Antibody edits against a SAUR family protein

The target was a SAUR family protein from Pentapetalae: MAKKQGNHAKVAPKGHFVVYVGDELKRFRVPLSYLKNPAFKQLLERSAEEFGFSNHTCIVLPCDEATFHILVSDIAANEST

The starting antibody Fv, numbered sequentially along each chain, was: VH: EVQLVESGGGLIQPGGSLRLSCAASGLTLKNRIMHWVRQAPGKGLEWVSVLYHKDRTRYADSVKGRFTISRNNSKNTLYLQMNSLRAEDTAIYYCARLFVYYFDSWGQGTLVTVSS VL: DIQMTQSPSSVSASVGDRVTITCRASQGVDDFLAWYQQKPGKAPQLLIYATSILESGVPPRFSGSGSGTDFTLTITSLQPEDFASYYCQQNYEEFPITFGGGTKVEIK

The predicted pose of the binder on its target:
Amino acid sequence: MAKKQGNHAKVAPKGHFVVYVGDELKRFRVPLSYLKNPAFKQLLERSAEEFGFSNHTCIVLPCDEATFHILVSDIAANEST
Amino acid sequence: EVQLVESGGGLIQPGGSLRLSCAASGLTLKNRIMHWVRQAPGKGLEWVSVLYHKDRTRYADSVKGRFTISRNNSKNTLYLQMNSLRAEDTAIYYCARLFVYYFDSWGQGTLVTVSS
Amino acid sequence: DIQMTQSPSSVSASVGDRVTITCRASQGVDDFLAWYQQKPGKAPQLLIYATSILESGVPPRFSGSGSGTDFTLTITSLQPEDFASYYCQQNYEEFPITFGGGTKVEIK
Repeated sequence: MAKKQGNHAKVAPKGHFVVYVGDELKRFRVPLSYLKNPAFKQLLERSAEEFGFSNHTCIVLPCDEATFHILVSDIAANEST
Repeated sequence: EVQLVESGGGLIQPGGSLRLSCAASGLTLKNRIMHWVRQAPGKGLEWVSVLYHKDRTRYADSVKGRFTISRNNSKNTLYLQMNSLRAEDTAIYYCARLFVYYFDSWGQGTLVTVSS
Repeated sequence: DIQMTQSPSSVSASVGDRVTITCRASQGVDDFLAWYQQKPGKAPQLLIYATSILESGVPPRFSGSGSGTDFTLTITSLQPEDFASYYCQQNYEEFPITFGGGTKVEIK
């Protein structure tokens, strides 16, 4: 029974989904509430056009990590108000 | 601005075949996750089929082996080929776009009636 | 497969009433739960996604709540345009995507 305790630390918070960003395909967990943000929706539309995705598998975003962090920071700032 | 328009429904005898079309505008169907969902008269919604990543397909058990989902990217049109039709296939058939996890666009539906 | 059990199957109500519709999943679906409104003779329309987020243009008298297996759609102060059928839908695991059996909201 290897690694039972490690899996608890890796479980995504409820109400989140996973995206992959940049040339390194870094894994990020984002809230489902981001689906209502227009810029994030547009990014997901571009993801579907460029890469295609299943809603139950890998979602690769067509942006670099720096652009992604700016977008996520802007969304988080607007939601905390 | 996204519009989905189904066509090709009609009256058919059991054992017959029909091909439904769903013409899209305001949305390029290439690489999009597209579904067929049906609704028997006076009944609820039933998922039928999906066309998703790399033209992979999945089907409800009730239609597997009889129905085929496909698309023509140059015509921006989704299809449902329905073979060996049965009375229980009688329904309004909707095409729908799945945006990530939820259906955010639906067509108006096309009626298929399977009756002797 | 995840079954969605929706109740009640119908409700008679008056304009101004509060209506509550429930949806139970046979296993956990996290927050991957949507609600659709369908008016007679029309296609379904997305009403609520991610359990509680209203689609653009949906009036604030609609609200969704719950998590995991038990979900609720609430309409406060029912309006004439709200007489319709309502469906929950889950999309948590692989296919099939499944819907609740529907709730018809009728004028009393």

Every structure and binding outcome here came from prediction, and none from measurement.

The first mutant, VL D31V + VL Y49R + VL E93D, was a far poorer predicted binder than the starting design, our baseline. VL D31 had rested against the target's G15, VL Y49 against L35 and K36, and the backbone of VL E93 had hydrogen-bonded to H56 (residues without VH or VL are the target's). An arginine beside K36 might have been repelled, but the mutant had no reliable pose in which to check.

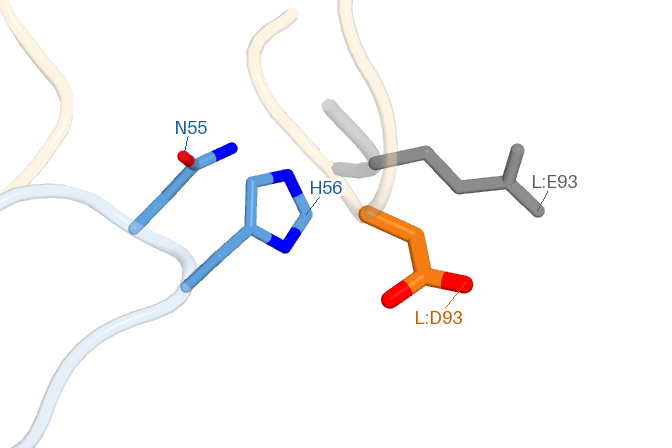
VL E93D near target N55 and H56, with the old side chain gray, the new one orange and target residues blue. The close-ups each come from a single predicted structure, whose polar contacts are dashed; a bond that most other predictions lack is treated as absent in the text.

With VH R32F + VH Y101E + VL F32Y, predicted affinity was much lower. VH R32 had formed a salt bridge with E45, while VH Y101 lay against F17 and L32, and VL F32 against L32. The new arrangement was uncertain. Giving up a charge pair and putting a carboxylate beside hydrophobic residues were both plausible costs.

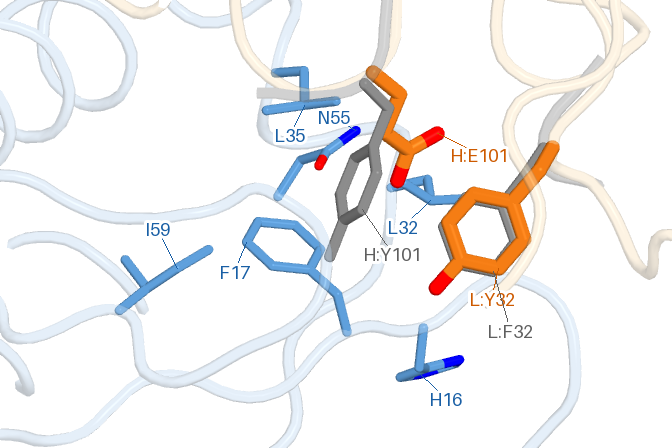
VH Y101E and VL F32Y, overlaid on the baseline pose, near target F17, L32 and L35.

VL D30Q + VL F32V + VL I53E gave a far poorer predicted binder. In the baseline, VL D30 touched K14 and hydrogen-bonded to the G15 backbone, and VL I53 leaned on S33 and K36. Valine may have been too short to replace the VL F32 ring against L32, though the prediction settled on no clear pose.

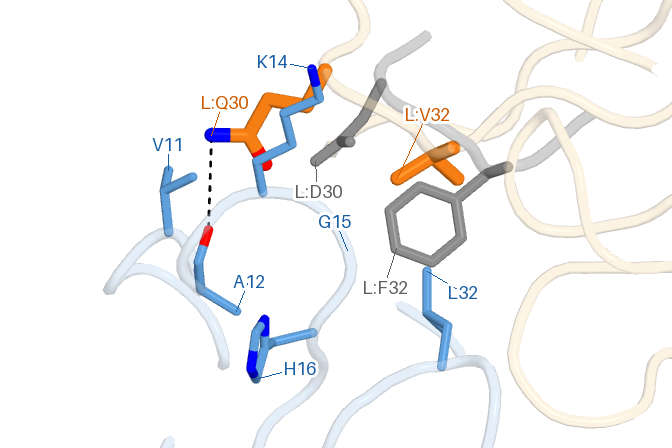
VL D30Q and VL F32V near target K14, G15 and L32.

For VH F99D + VL D31N + VL N91D, predicted affinity was far lower. VH F99 had covered L44 and E45, and VL N91 had hydrogen-bonded to H56. The new contacts could not be trusted, but aspartate seemed an awkward substitute for the ring, offering little surface to the leucine and a like charge to the glutamate.

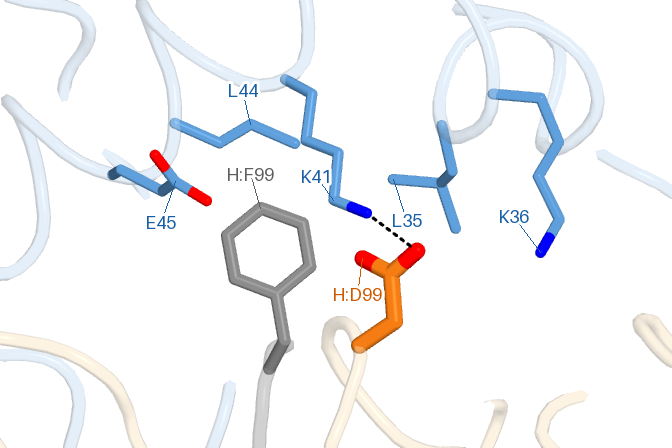
VH F99D near target K41, L44 and E45.

VH R97A + VL D31R + VL Y49L was a poorer predicted binder. Alanine could not reproduce the salt bridge from VH R97 to E45, and the VL edits altered side chains facing G15, L35 and K36. Without a dependable pose the cause stayed open, and the starting design remained the baseline.

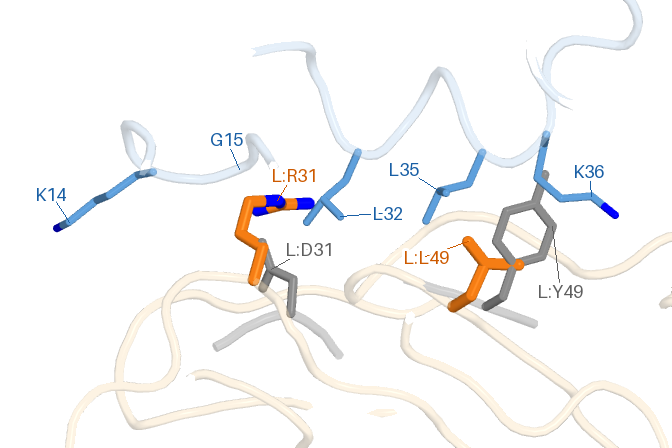
VL Y49L and VL D31R near target K14, G15, L35 and K36.

Next came VH I33D + VH Y52L + VH Y101F, a better predicted binder. VH I33 had simply rested on F53, whereas aspartate also hydrogen-bonded to the backbone of F53 and S54. VH F101 kept the tyrosine's contacts with F17 and L32 and added L35 and H56, suggesting that a ring without a hydroxyl suited this largely hydrophobic patch. VH L52 only grazed the target, and some VL contacts loosened. No edit could be credited alone, and all three entered the new baseline.

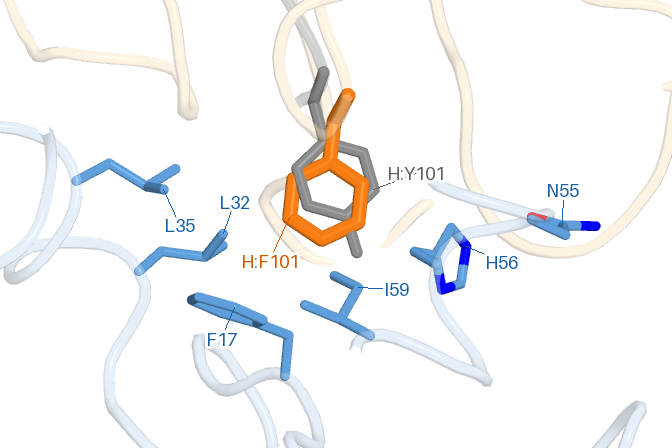
VH Y101F near target F17, L32, L35 and H56.

Predicted affinity was lower for VH H53Y + VH L98M + VH V100A. Tyrosine stayed against F51 but lacked the histidine's hydrogen bond to that backbone. VH V100 had spanned L35, L44 and F53, and the smaller alanine reached only L35. Either loss could have mattered, while VH position 98 had no lasting contact before or after.

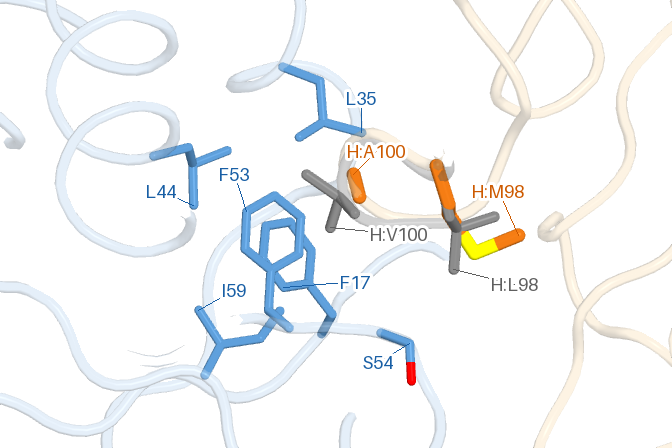
VH V100A and VH L98M near target L35, L44 and F53.

The mutant VH R32Y + VH L52N + VH H53Y was a poorer predicted binder. VH Y32 traded the salt bridge with E45 for a hydrogen bond and let go of E49. VH Y53 moved from F51 to G52, F53 and S54, again without the histidine's hydrogen bond, and VH N52 just brushed S54. New hydrogen bonds elsewhere along this target loop apparently did not compensate.

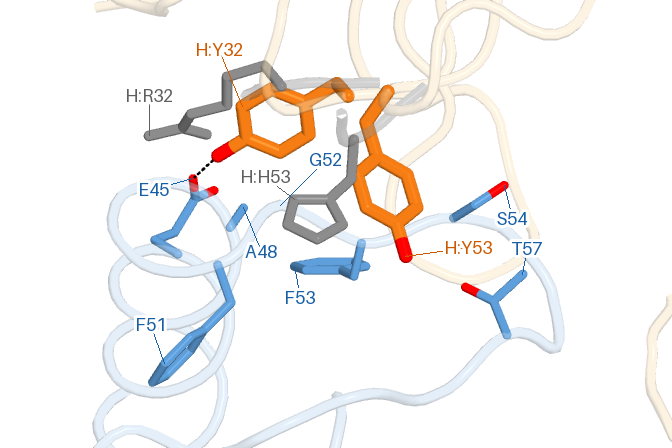
VH H53Y and VH R32Y near target E45, A48 and F51 to S54.

VH T28S + VH V100P + VL F95A left predicted affinity about the same, so the baseline stood. VH T28 and VL F95 gave up only glancing contacts with E49 and N55. Proline, unlike alanine, held both L35 and L44, and VH H53 and VH F99 picked up F53. A compact nonpolar side chain of about valine's size seemed sufficient here.

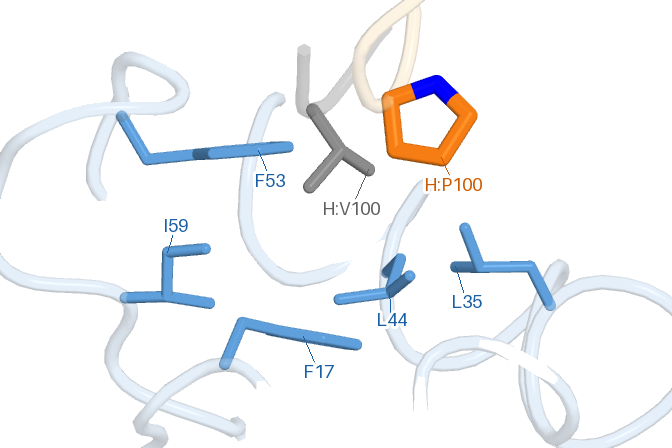
VH V100P near target L35, L44 and F53.

With VH F101L + VL D30P + VL F95D, we had a poorer predicted binder. Leucine kept H56 but lost F17, L32 and L35, so hydrophobic character alone did not seem to replace the ring's reach. Proline gave up the contacts of VL D30 with K14 and G15, although VL D31 took over the backbone hydrogen bond. VL D95 stayed clear of the target.

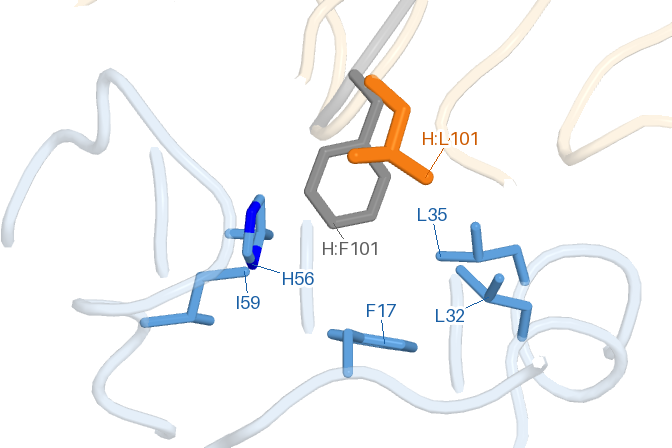
VH F101L near target F17, L32, L35 and H56.

VH L98V + VH F101Q + VL F95L had much lower predicted affinity. Glutamine left the phenylalanine's patch altogether and lay against N55. VL L95 reached H56, and VH V98 found no steady partner. Hydrogen bonds appeared elsewhere, but probably could not make up for the vacated hydrophobic surface.

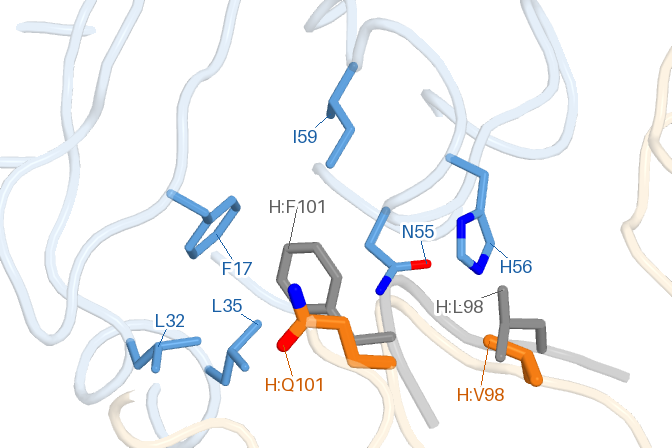
VH F101Q and VH L98V near target F17, L32, L35 and N55.

VH L52N + VH V100S + VL I53L made a far poorer predicted binder. Serine, like alanine, kept L35 but lost L44 and F53, and it brought a hydroxyl into nonpolar surroundings. VH N52 lost the leucine's faint contacts, while VL L53 added S33 to K36. The serine was the likeliest culprit, though it was never tried alone.

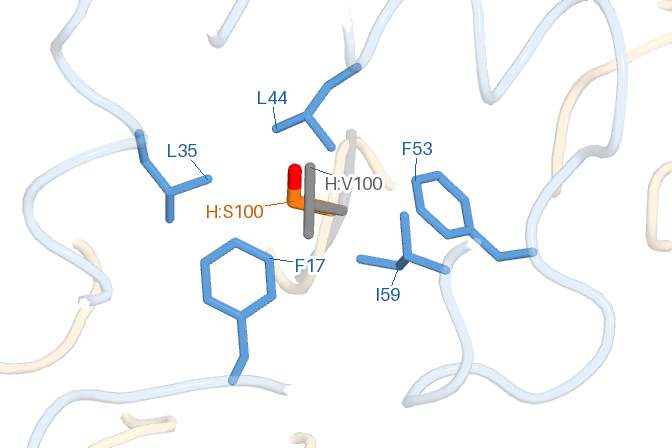
VH V100S near target L35, L44 and F53.

Predicted affinity was far higher for VH D33G + VH R97Y + VL N91F. VH Y97 replaced the salt bridge to E45 with a hydrogen bond and close packing. VL F91 lay against N55, where the asparagine's backbone had bonded to H56. Glycine surrendered the aspartate's hold on F53 and S54, yet VH N31 now hydrogen-bonded to the backbone of E49 and E50 and touched F51.

Meanwhile VH V100 lost L35 and L44, and VH F101 lost F17. The interface appeared to have reseated, perhaps helped by the room glycine left, and the individual contacts did not fully explain the gain. These edits were carried forward together as the new baseline.

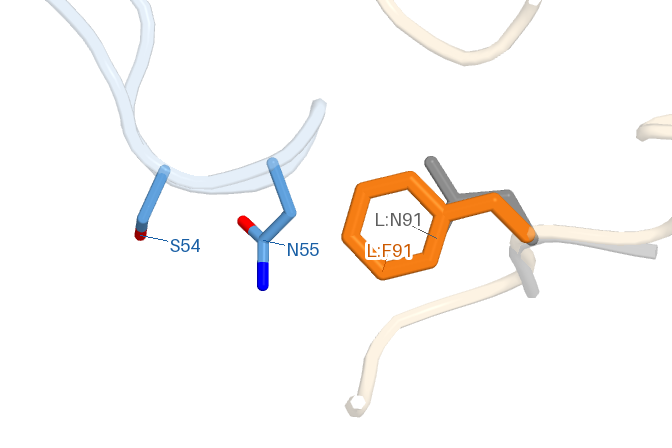
VL N91F near target S54 and N55.

VL D31L + VL Y49I + VL I53Y was about as good a predicted binder as that baseline and was not kept. VL L31 firmed up weak contacts with G15 and L32, VL I49 added K36 to L35, and VL Y53 added S33 to K36. VH F101, however, lost L32. The extra contact along this edge brought no net benefit.

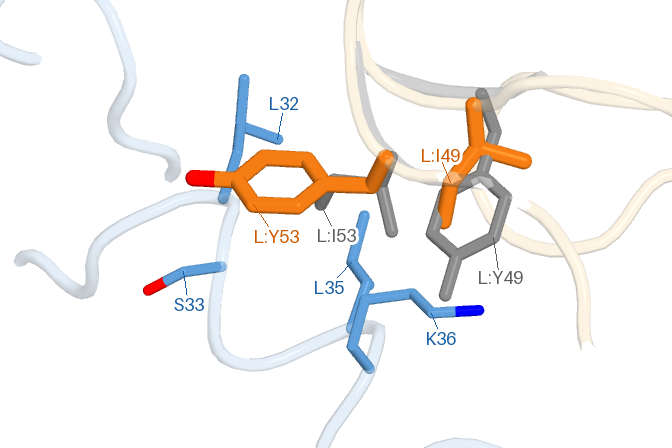
VL I53Y and VL Y49I near target S33, L35 and K36.

For VH N31T + VL D31Y + VL I53E, predicted affinity was essentially unchanged, and the baseline stayed. Threonine still bonded to the target backbone, now at A48 and E49 instead of E49 and E50. VL E53 formed a salt bridge with K36, and VL Y31 spread over P13, K14 and G15, while VL D30 lost its hold there. Gains and losses may have cancelled.

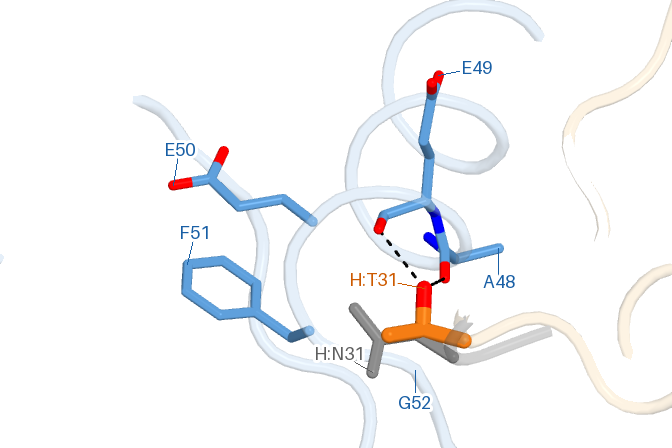
VH N31T near target A48, E49 and E50.

VH N31L + VH L52Y + VH R56V was a much poorer predicted binder. VH L31 touched E49 but, lacking a polar side chain, lost the backbone hydrogen bonds that asparagine and threonine had supplied, a likely cost. VH Y52 met S54 as the leucine had, and VH position 56 had no stable contact either way. Nearby, VH H53 slipped off F53 and S54.

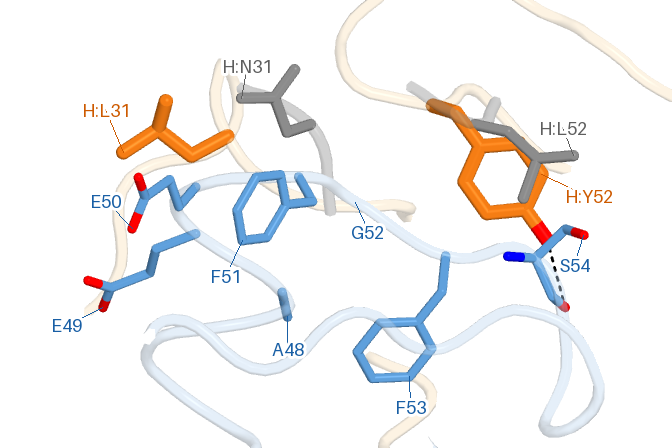
VH N31L and VH L52Y near target E49, E50, F51 and S54.

The best design overall was therefore the baseline carrying VH I33G + VH Y52L + VH R97Y + VH Y101F + VL N91F relative to the start. It was a far better predicted binder, with a confidently modelled interface.

Its sequence was: VH: EVQLVESGGGLIQPGGSLRLSCAASGLTLKNRGMHWVRQAPGKGLEWVSVLLHKDRTRYADSVKGRFTISRNNSKNTLYLQMNSLRAEDTAIYYCAYLFVFYFDSWGQGTLVTVSS VL: DIQMTQSPSSVSASVGDRVTITCRASQGVDDFLAWYQQKPGKAPQLLIYATSILESGVPPRFSGSGSGTDFTLTITSLQPEDFASYYCQQFYEEFPITFGGGTKVEIK

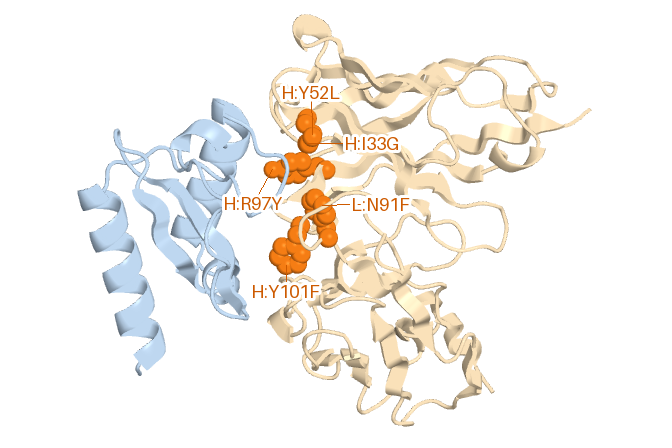
The whole final complex, with the target pale blue, the binder pale orange and side chains that differ from the start as orange spheres.

So what did this target want? With the caution that edits always came in groups, the predictions favored aromatic side chains on its hydrophobic surface: VH F101 on L32 and L35, VL F32 on F17, L32 and H56, and VH F99 on K41, L44 and E45. They favored VH R32 as a charged partner for E45, with VH Y97 alongside, and a small hydrogen-bonding residue, asparagine or threonine, at VH position 31 for the backbone around E49. Along the following loop, the best design placed VH H53 against G52 to S54 and VL F91 against N55, with glycine at VH position 33.

The predictions disfavored mutants with acidic residues at VH positions 99 or 101, leucine or glutamine at VH position 101, tyrosine at VH position 53, or leucine at VH position 31. At VH position 100 they favored valine or proline over alanine or serine, at least before the interface shifted. VL positions 31, 49 and 53 accepted different side chains in the best design, but added contacts there did not raise predicted affinity.